Researcher: The target is a YueI family protein from Streptococcus.

Target sequence: MADLHEKVLKGALGEKRLNPDEQRYYLGTFSERVVLTILIEKTNKDKVKSFFSEALKHLSEQYDSKLFVKISPQIALSLQMYYLKIAQEQGINATIVDEKTSKSPFGILVHTQSPEYVDKADIYDVFPQLLSQTKEENTPQKKSFFKRLFKK

Starting minibinder: DDEDEDFTEDDFEWFLSQVEKQAAEKDPEDVKRFKRYAKQLIKKGKDPEELMREFKKQNGGNELFVQLFKLFVKMYKQNKDLAELFLEALD

Folding the sequences together gives this model.
């Protein structure tokens, strides 16, 4: 506990991080900084996608420390673009992690600059209303633009 | 054939607008550099990893711009025709 806290402080002071396996798992950060995660297989769920903007607003109000969004290269490219878009709209720094350094079950990870020691960071644990929330999905039509562009 | 789930028209338009916004808000030369690098990938077949390294070297102070070009390289690897359309739309 104390050693991990000290490693985080040393990382903030520019010293080399000593736990590269932890950083691979947590998309470039340490576990104590993580405030929200979305598993790879959950990143494409419409309720998760539509809620992410609200999730970031709540986290920004909850934590004084700056937020960072890490985006896994293992989720579909359209999802990488979507989560980058939402973070940019909130003014939150977002980075798509390099493929060579990522080996994580997380598709999206939000972290702070300083330790917060969140016990349960999964989006369904932090925002359990997602399990009961019903929102009408709007448009069905999205393929016609690209399909027509590819047809000769 | 009918599995058309990765990109929406909204996603494509957002991406275009972000690249163009870099020129309008940060450095007018950014769109020209983006297009120059994109042409090296599409028309000259330059190695994507080498190209990305060169792009980061020249543009590393603009993190969003680096992420946008990273997205473009990924788009190219997934669908060369879509990347060509994107480059034409920047013109």
């Amino acid at each position: 506990m104390a050693d991990l806290h000290e490693k985080v402080l040393k990382g903030a002071l520019g010293e080399k991080r000593l736990n590269p396996d932890e950083q691979r798992y947590y998309l470039g950060t340490f576990s104590e900084r993580v405030v929200l995660t979305i598993l790879i297989e959950k990143t494409n769920k419409d309720k998760v996608k539509s809620f992410f903007s609200e999730a970031l607003k709540h986290l920004s109000e909850q934590y004084d420390s700056k937020l960072f969004v890490k985006i896994s290269p293992q989720i579909a490219l359209s999802l990488q673009m979507y989560y980058l878009k939402i973070a940019q709209e909130q003014g939150i720094n977002a980075t798509i992690v390099d493929e060579k350094t990522s080996k994580s079950p997380f598709g999206i990870l939000v972290h702070t600059q300083s330790p917060e020691y969140v016990d349960k960071a999964d989006i369904y644990d932090v925002f359990p209303q997602l399990l009961s929330q019903t929102k009408e999905e709007n448009t069905p039509q999205k393929k016609s633009f690209f399909k027509r562009l590819f047809k000769k | 054939d009918d599995e058309d789930e990765d990109f929406t028209e909204d996603d494509f338009e957002w991406f275009l607008s972000q690249v163009e916004k870099q020129a309008a808000e940060k450095d007018p030369e950014d769109v020209k550099r983006f297009k120059r690098y994109a042409k090296q990938l599409i028309k000259k077949g330059k190695d994507p990893e080498e190209l990305m390294r060169e792009f980061k070297k020249q543009n590393g102070g603009n993190e969003l711009f680096v992420q946008l070009f990273k997205l473009f390289v990924k788009m190219y690897k997934q669908n060369k025709d879509l990347a060509e359309l994107f480059l034409e739309a920047l013109d």

All structures and binding outcomes here are computer predictions, not measurements.

The first round makes the binder replacements D4E and D11E. What happens?

Modeller: The modelled interface holds level, so neither is kept. Glu11, in the first helix, rests against target Met81, where the shorter Asp only grazes Met81 and Ser78. Loop position 4 has no steady contact either way.

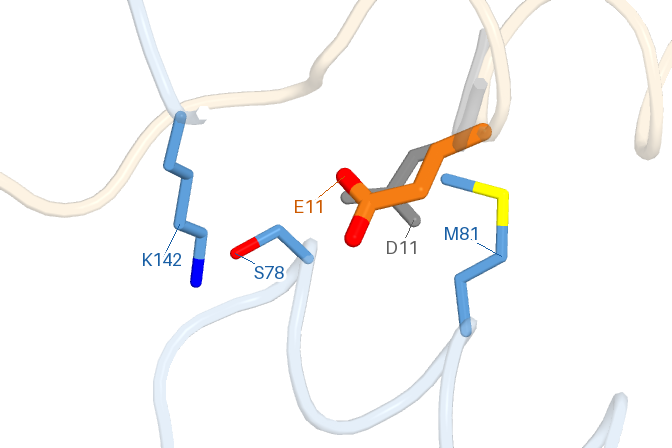
D11E near target Ser78, Met81 and Lys142, with the old side chain gray, the new one orange and target residues blue. Each close-up shows one of several predicted models, with close polar atoms joined by dashes; the discussion ignores those that don't recur across predictions.

Researcher: What about W14D, in the first helix?

Modeller: It is a far poorer predicted binder and is dropped. Trp14 lies against target Met81, Leu84 and Lys85, whereas the Asp variant cannot be placed reliably. A small, charged side chain probably cannot replace a broad ring on that largely nonpolar surface.

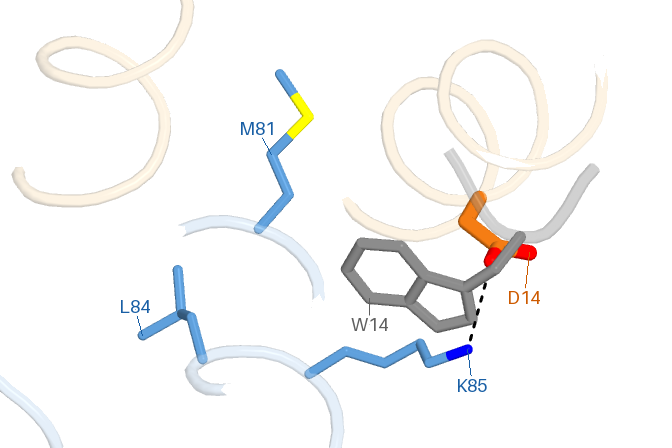
W14D beside target Met81, Leu84 and Lys85.

Researcher: And D4G with L64K?

Modeller: The modelled interface deteriorates sharply, and both are discarded. Leu64, in the fourth helix, packs against target Gln88, but the variant has no dependable binding position. Putting a charge at that packing site is the likelier cause, since Asp4 has no steady partner, though the effects aren't separated.

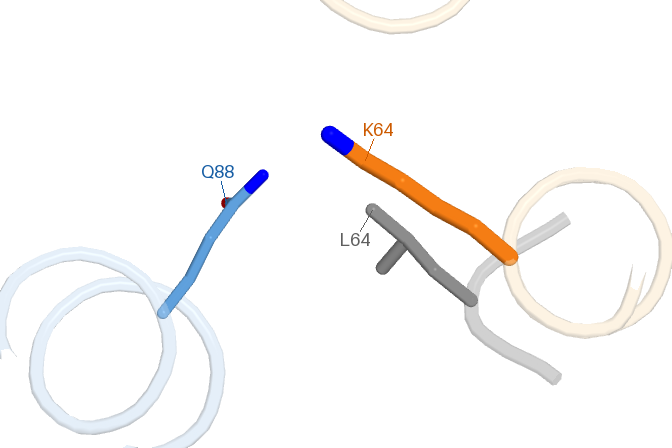
L64K beside target Gln88.

Researcher: How does L71N, in the fourth helix, fare?

Modeller: It makes a much poorer predicted binder, so Leu stays. Leu71 sits against target Leu84 and Ile96, and with Asn no convincing complex emerges. An amide presumably gives up its hydrogen bonds to water there and gets little back from those hydrocarbon neighbours.

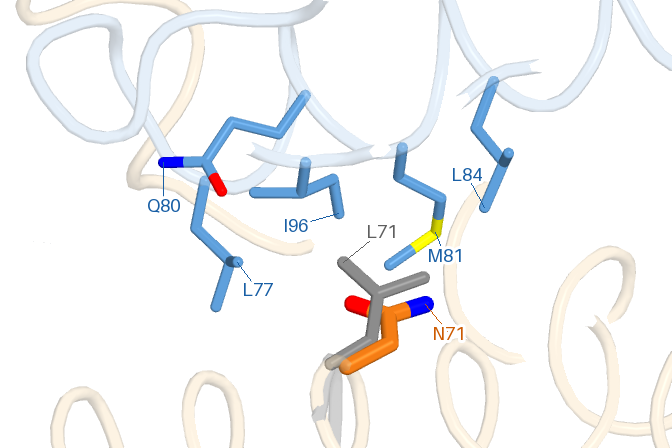
L71N laid onto the earlier design's pose, with target Leu77, Gln80, Met81, Leu84 and Ile96.

Researcher: What do F12M and Q67Y do together?

Modeller: The modelled interface deteriorates badly, and neither carries forward. Gln67, in the fourth helix, lies against target Thr95 and hydrogen-bonds to the backbone of Ile96; the variant's placement is uncertain. Tyr may be too bulky to preserve that bond. Phe12 has no steady target contact, but replacing it could disturb the binder's fold.

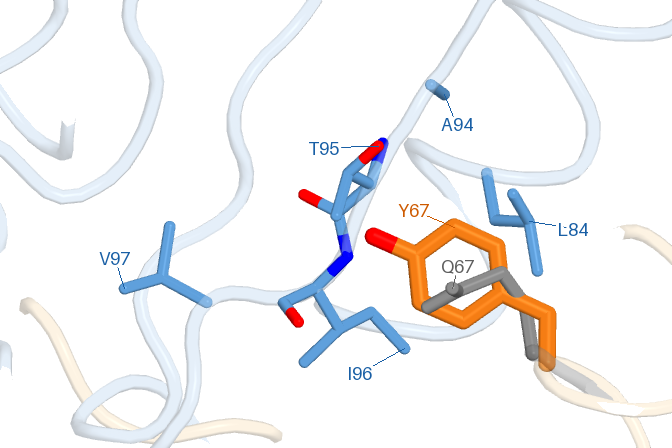
Q67Y laid onto the earlier design's pose, with target Leu84, Ala94, Thr95, Ile96 and Val97.

Researcher: And F7L, in the opening loop?

Modeller: This is a better predicted binder and becomes the working design. Leu7 meets the same target residues as Phe: Leu77, Ser78 and Met81. The contacts therefore don't explain the gain, though a smaller nonpolar side chain may fit that helix more comfortably.

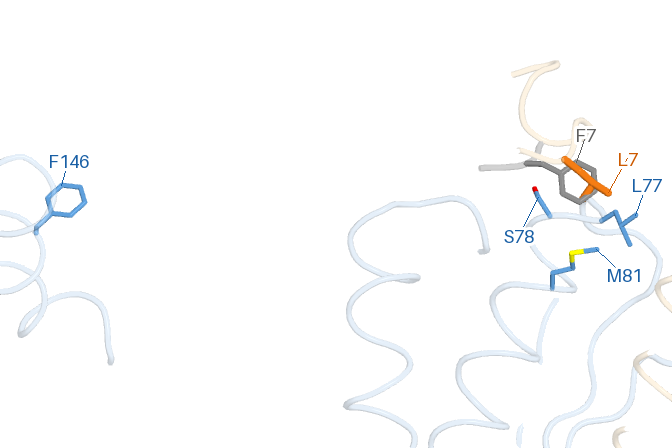
F7L with target Leu77, Ser78, Met81 and Phe146.

Researcher: What comes of adding Q18L and M75T?

Modeller: The modelled interface deteriorates, so both are set aside. Leu18, in the first helix, packs against target Gln88, which Gln only brushes. Position 75 skims target Leu77 as either Met or Thr. The contacts don't account for the loss, although Thr suits a helix less well than Met.

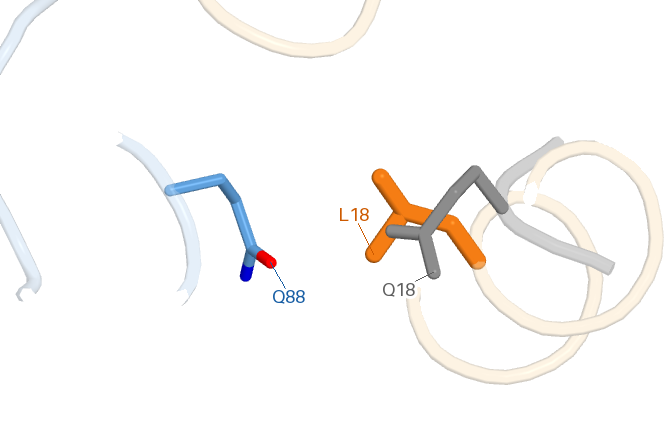
Q18L beside target Gln88.

Researcher: How about L64F with L71I, both in the fourth helix?

Modeller: The modelled interface improves, and both join the working design. Phe64 retains the contact with target Gln88 and also reaches Leu84. Ile71 keeps target Met81 and Ile96 but gives up Leu84, while binder Lys74 gains packing against target Gln80. The larger ring may cover what Ile leaves open, though the credit belongs to the pair.

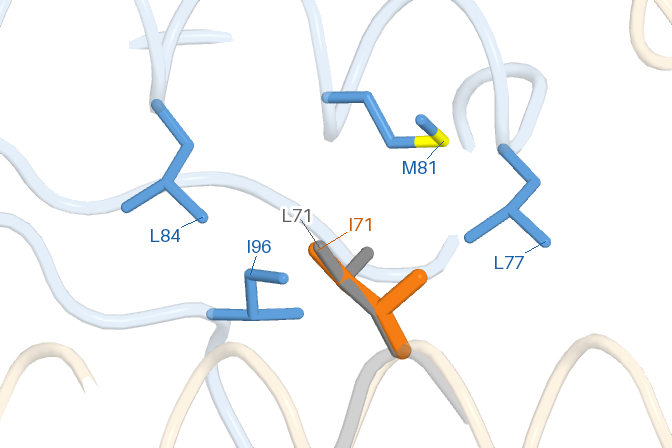
L71I with target Leu77, Met81, Leu84 and Ile96, the old binder laid onto the new pose.

Researcher: And E63N with L85E?

Modeller: They give a better predicted binder, and both are kept. Glu63, in the fourth helix, hardly reaches target Thr95, whereas Asn63 hydrogen-bonds to target Asn93 and the backbone of Ala94. An amide can both donate and accept hydrogen bonds, which plausibly suits this strand edge. Binder position 85 has no steady target contact before or after, but an indirect contribution remains possible.

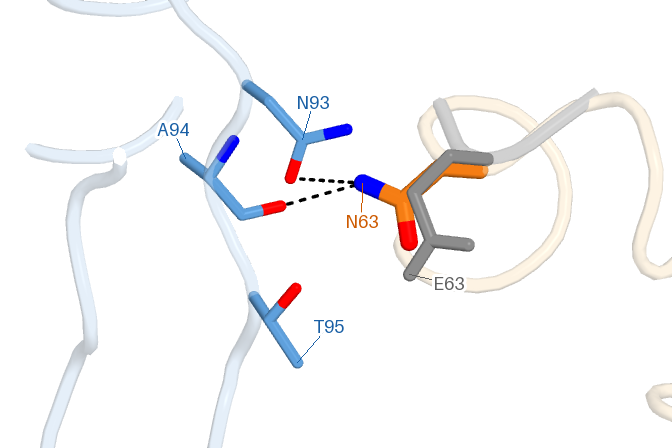
E63N with target Asn93, Ala94 and Thr95.

Researcher: What does D4E do alone on this design?

Modeller: The modelled interface is essentially unchanged, so Asp stays. Asp4 now grazes target Ser78, and Glu4 has no lasting partner. That faint contact seems to matter little.

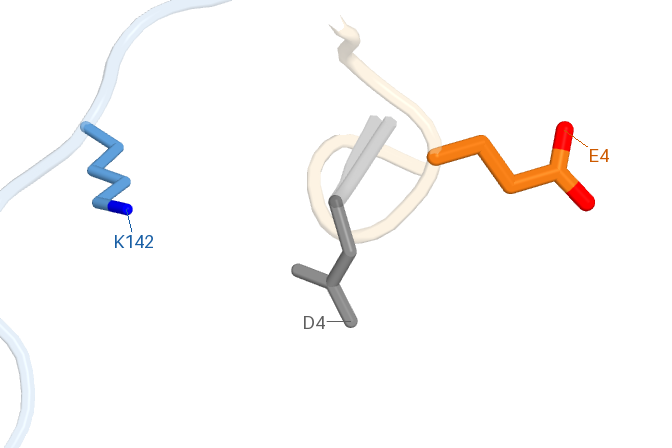
D4E near target Lys142.

Researcher: And D4E with G61D, in the loop before the fourth helix?

Modeller: That combination is a poorer predicted binder and is dropped. Unlike Gly, Asp61 brushes target Thr95, and the binder shifts. Binder Asn62 gains a hydrogen bond to Thr95 and Trp14 gains packing on target Leu84, but Asn63 loses its bond to the target's Ala94 backbone. Since D4E alone is neutral, G61D is the likely cause, perhaps because the loop needs glycine's flexibility.

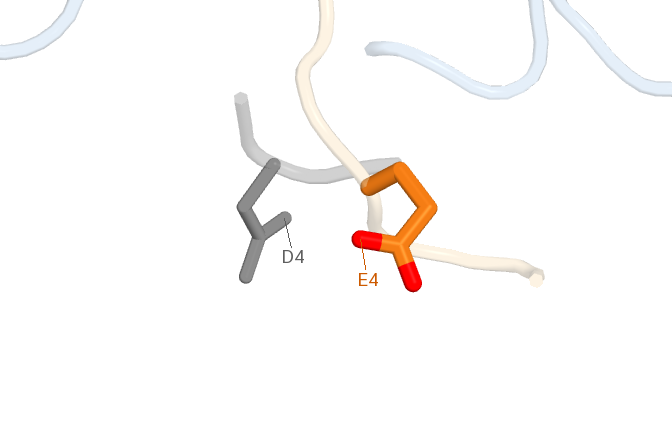
D4E, with the old binder laid onto the new pose and no target residue close enough to draw.

Researcher: What about F86V, in the fifth helix?

Modeller: It is neither a better nor a poorer predicted binder, and isn't adopted. Neither Phe nor Val steadily touches the target. Binder Met75 gains packing against target Met81, without evident benefit.

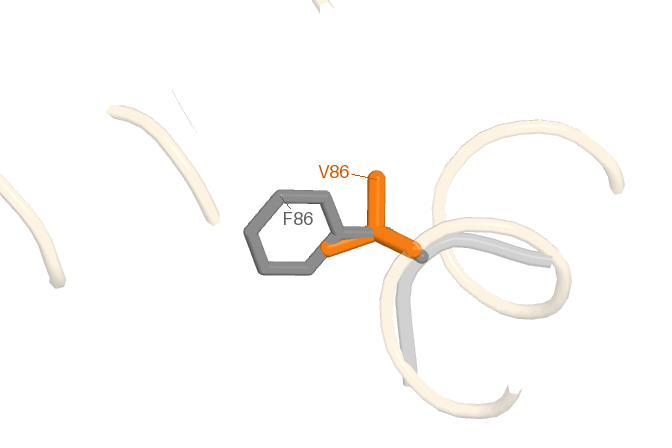
F86V, with no target residue close enough to draw.

Researcher: How do F15Y and A23G, both in the first helix, fare?

Modeller: The modelled interface stays about the same, as does the working design. Tyr15 leans on target Met81 just as Phe does, so the ring seems to be what counts. Position 23 makes no steady target contact as Ala or Gly.

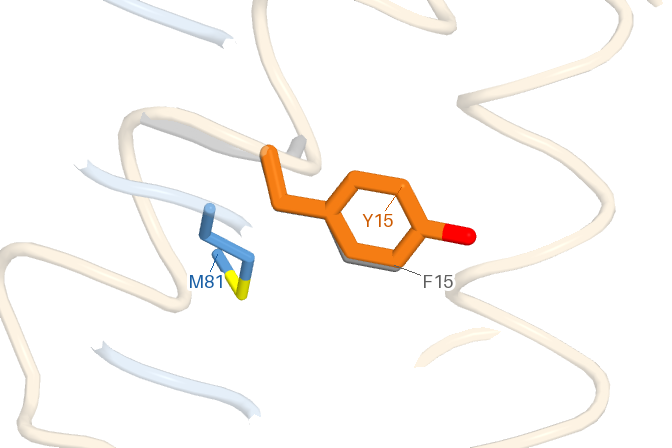
F15Y beside target Met81.

Researcher: And T8S with E9F, where the first helix begins?

Modeller: The result is a comparable predicted binder, so neither is retained. Thr8 only skims target Lys143, and Glu9 target Phe145. The binder shifts, and neither Ser8 nor Phe9 finds a steady partner, suggesting those glancing contacts are dispensable.

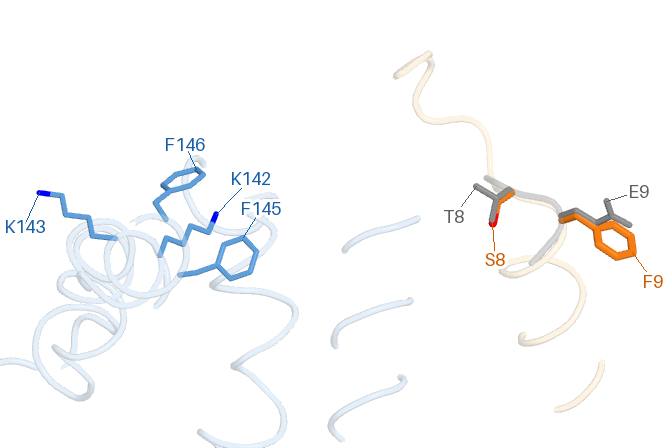
T8S and E9F near target Lys142, Lys143, Phe145 and Phe146.

Researcher: What happens when D4E accompanies F15Y?

Modeller: The modelled interface shows no real change, and both are left out. Glu4 again loses the faint contact with target Ser78. In a shifted pose, Tyr15 keeps its packing on target Met81, hydrogen-bonds to that residue's backbone and reaches Leu84. Binder Asp11 forms a salt bridge with target Lys85, and Trp14 packs on target Gln88 and hydrogen-bonds to Glu89. However, binder Leu7, Trp14 and Phe64 lose their packing on target Leu77, Met81 and Leu84, respectively. The gains and losses apparently cancel.

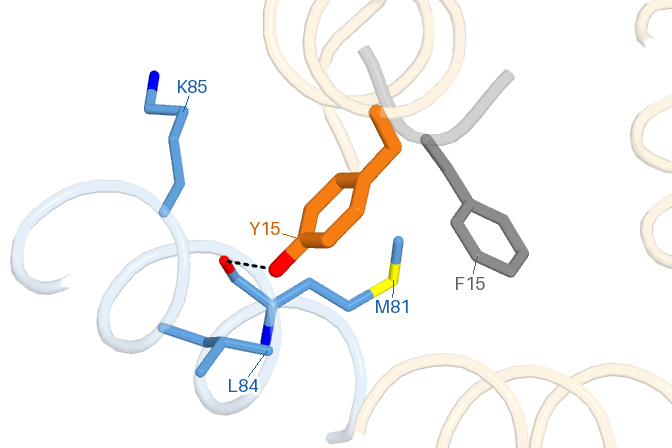
F15Y with target Met81, Leu84 and Lys85.

Researcher: Which design comes out best overall?

Modeller: The one carrying F7L, E63N, L64F, L71I and L85E. It is a far better predicted binder than the start, with a confidently modelled interface.

Final sequence: DDEDEDLTEDDFEWFLSQVEKQAAEKDPEDVKRFKRYAKQLIKKGKDPEELMREFKKQNGGNNFFVQLFKIFVKMYKQNKDLAEEFLEALD

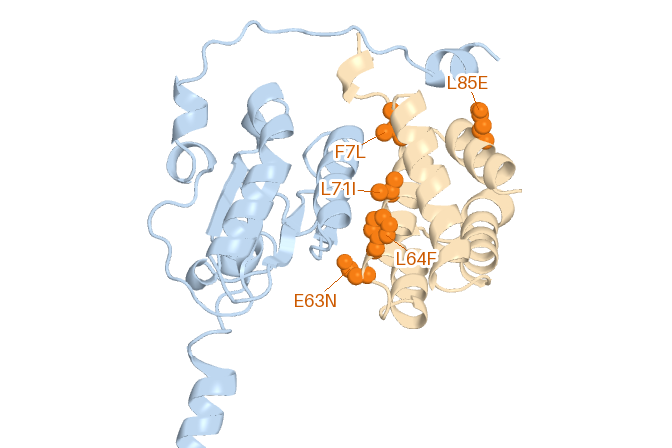
The final complex, with the target pale blue, the binder pale orange and side chains that differ from the start as orange spheres.

Researcher: So what does this target want from a binder?

Modeller: The predictions favor nonpolar cover for the target helix bearing Leu77, Met81 and Leu84. On the binder, that means Leu over Phe at 7, the large Trp ring at 14, and an aromatic at 15, where Phe and Tyr both serve. They also favor Phe64 together with Ile71, covering target Met81, Leu84, Gln88 and Ile96.

Along the neighbouring target strand, the predictions favor polar partners. Binder Asn63 hydrogen-bonds to target Asn93 and the Ala94 backbone, while Gln67 and Lys70 bond to the Ile96 backbone. Just beyond, binder Lys56 and Lys70 pair with target Asp98, and Lys74 with Glu99, so positive charge looks suitable there, although no round replaces those lysines.

The clearest things to avoid are Asp at binder position 14 and Asn at 71, followed by Asp at 61. Lys64, Tyr67, Leu18 and Thr75 are also suspect, but each appears only alongside another replacement. An added contact alone is no guarantee of better predicted binding.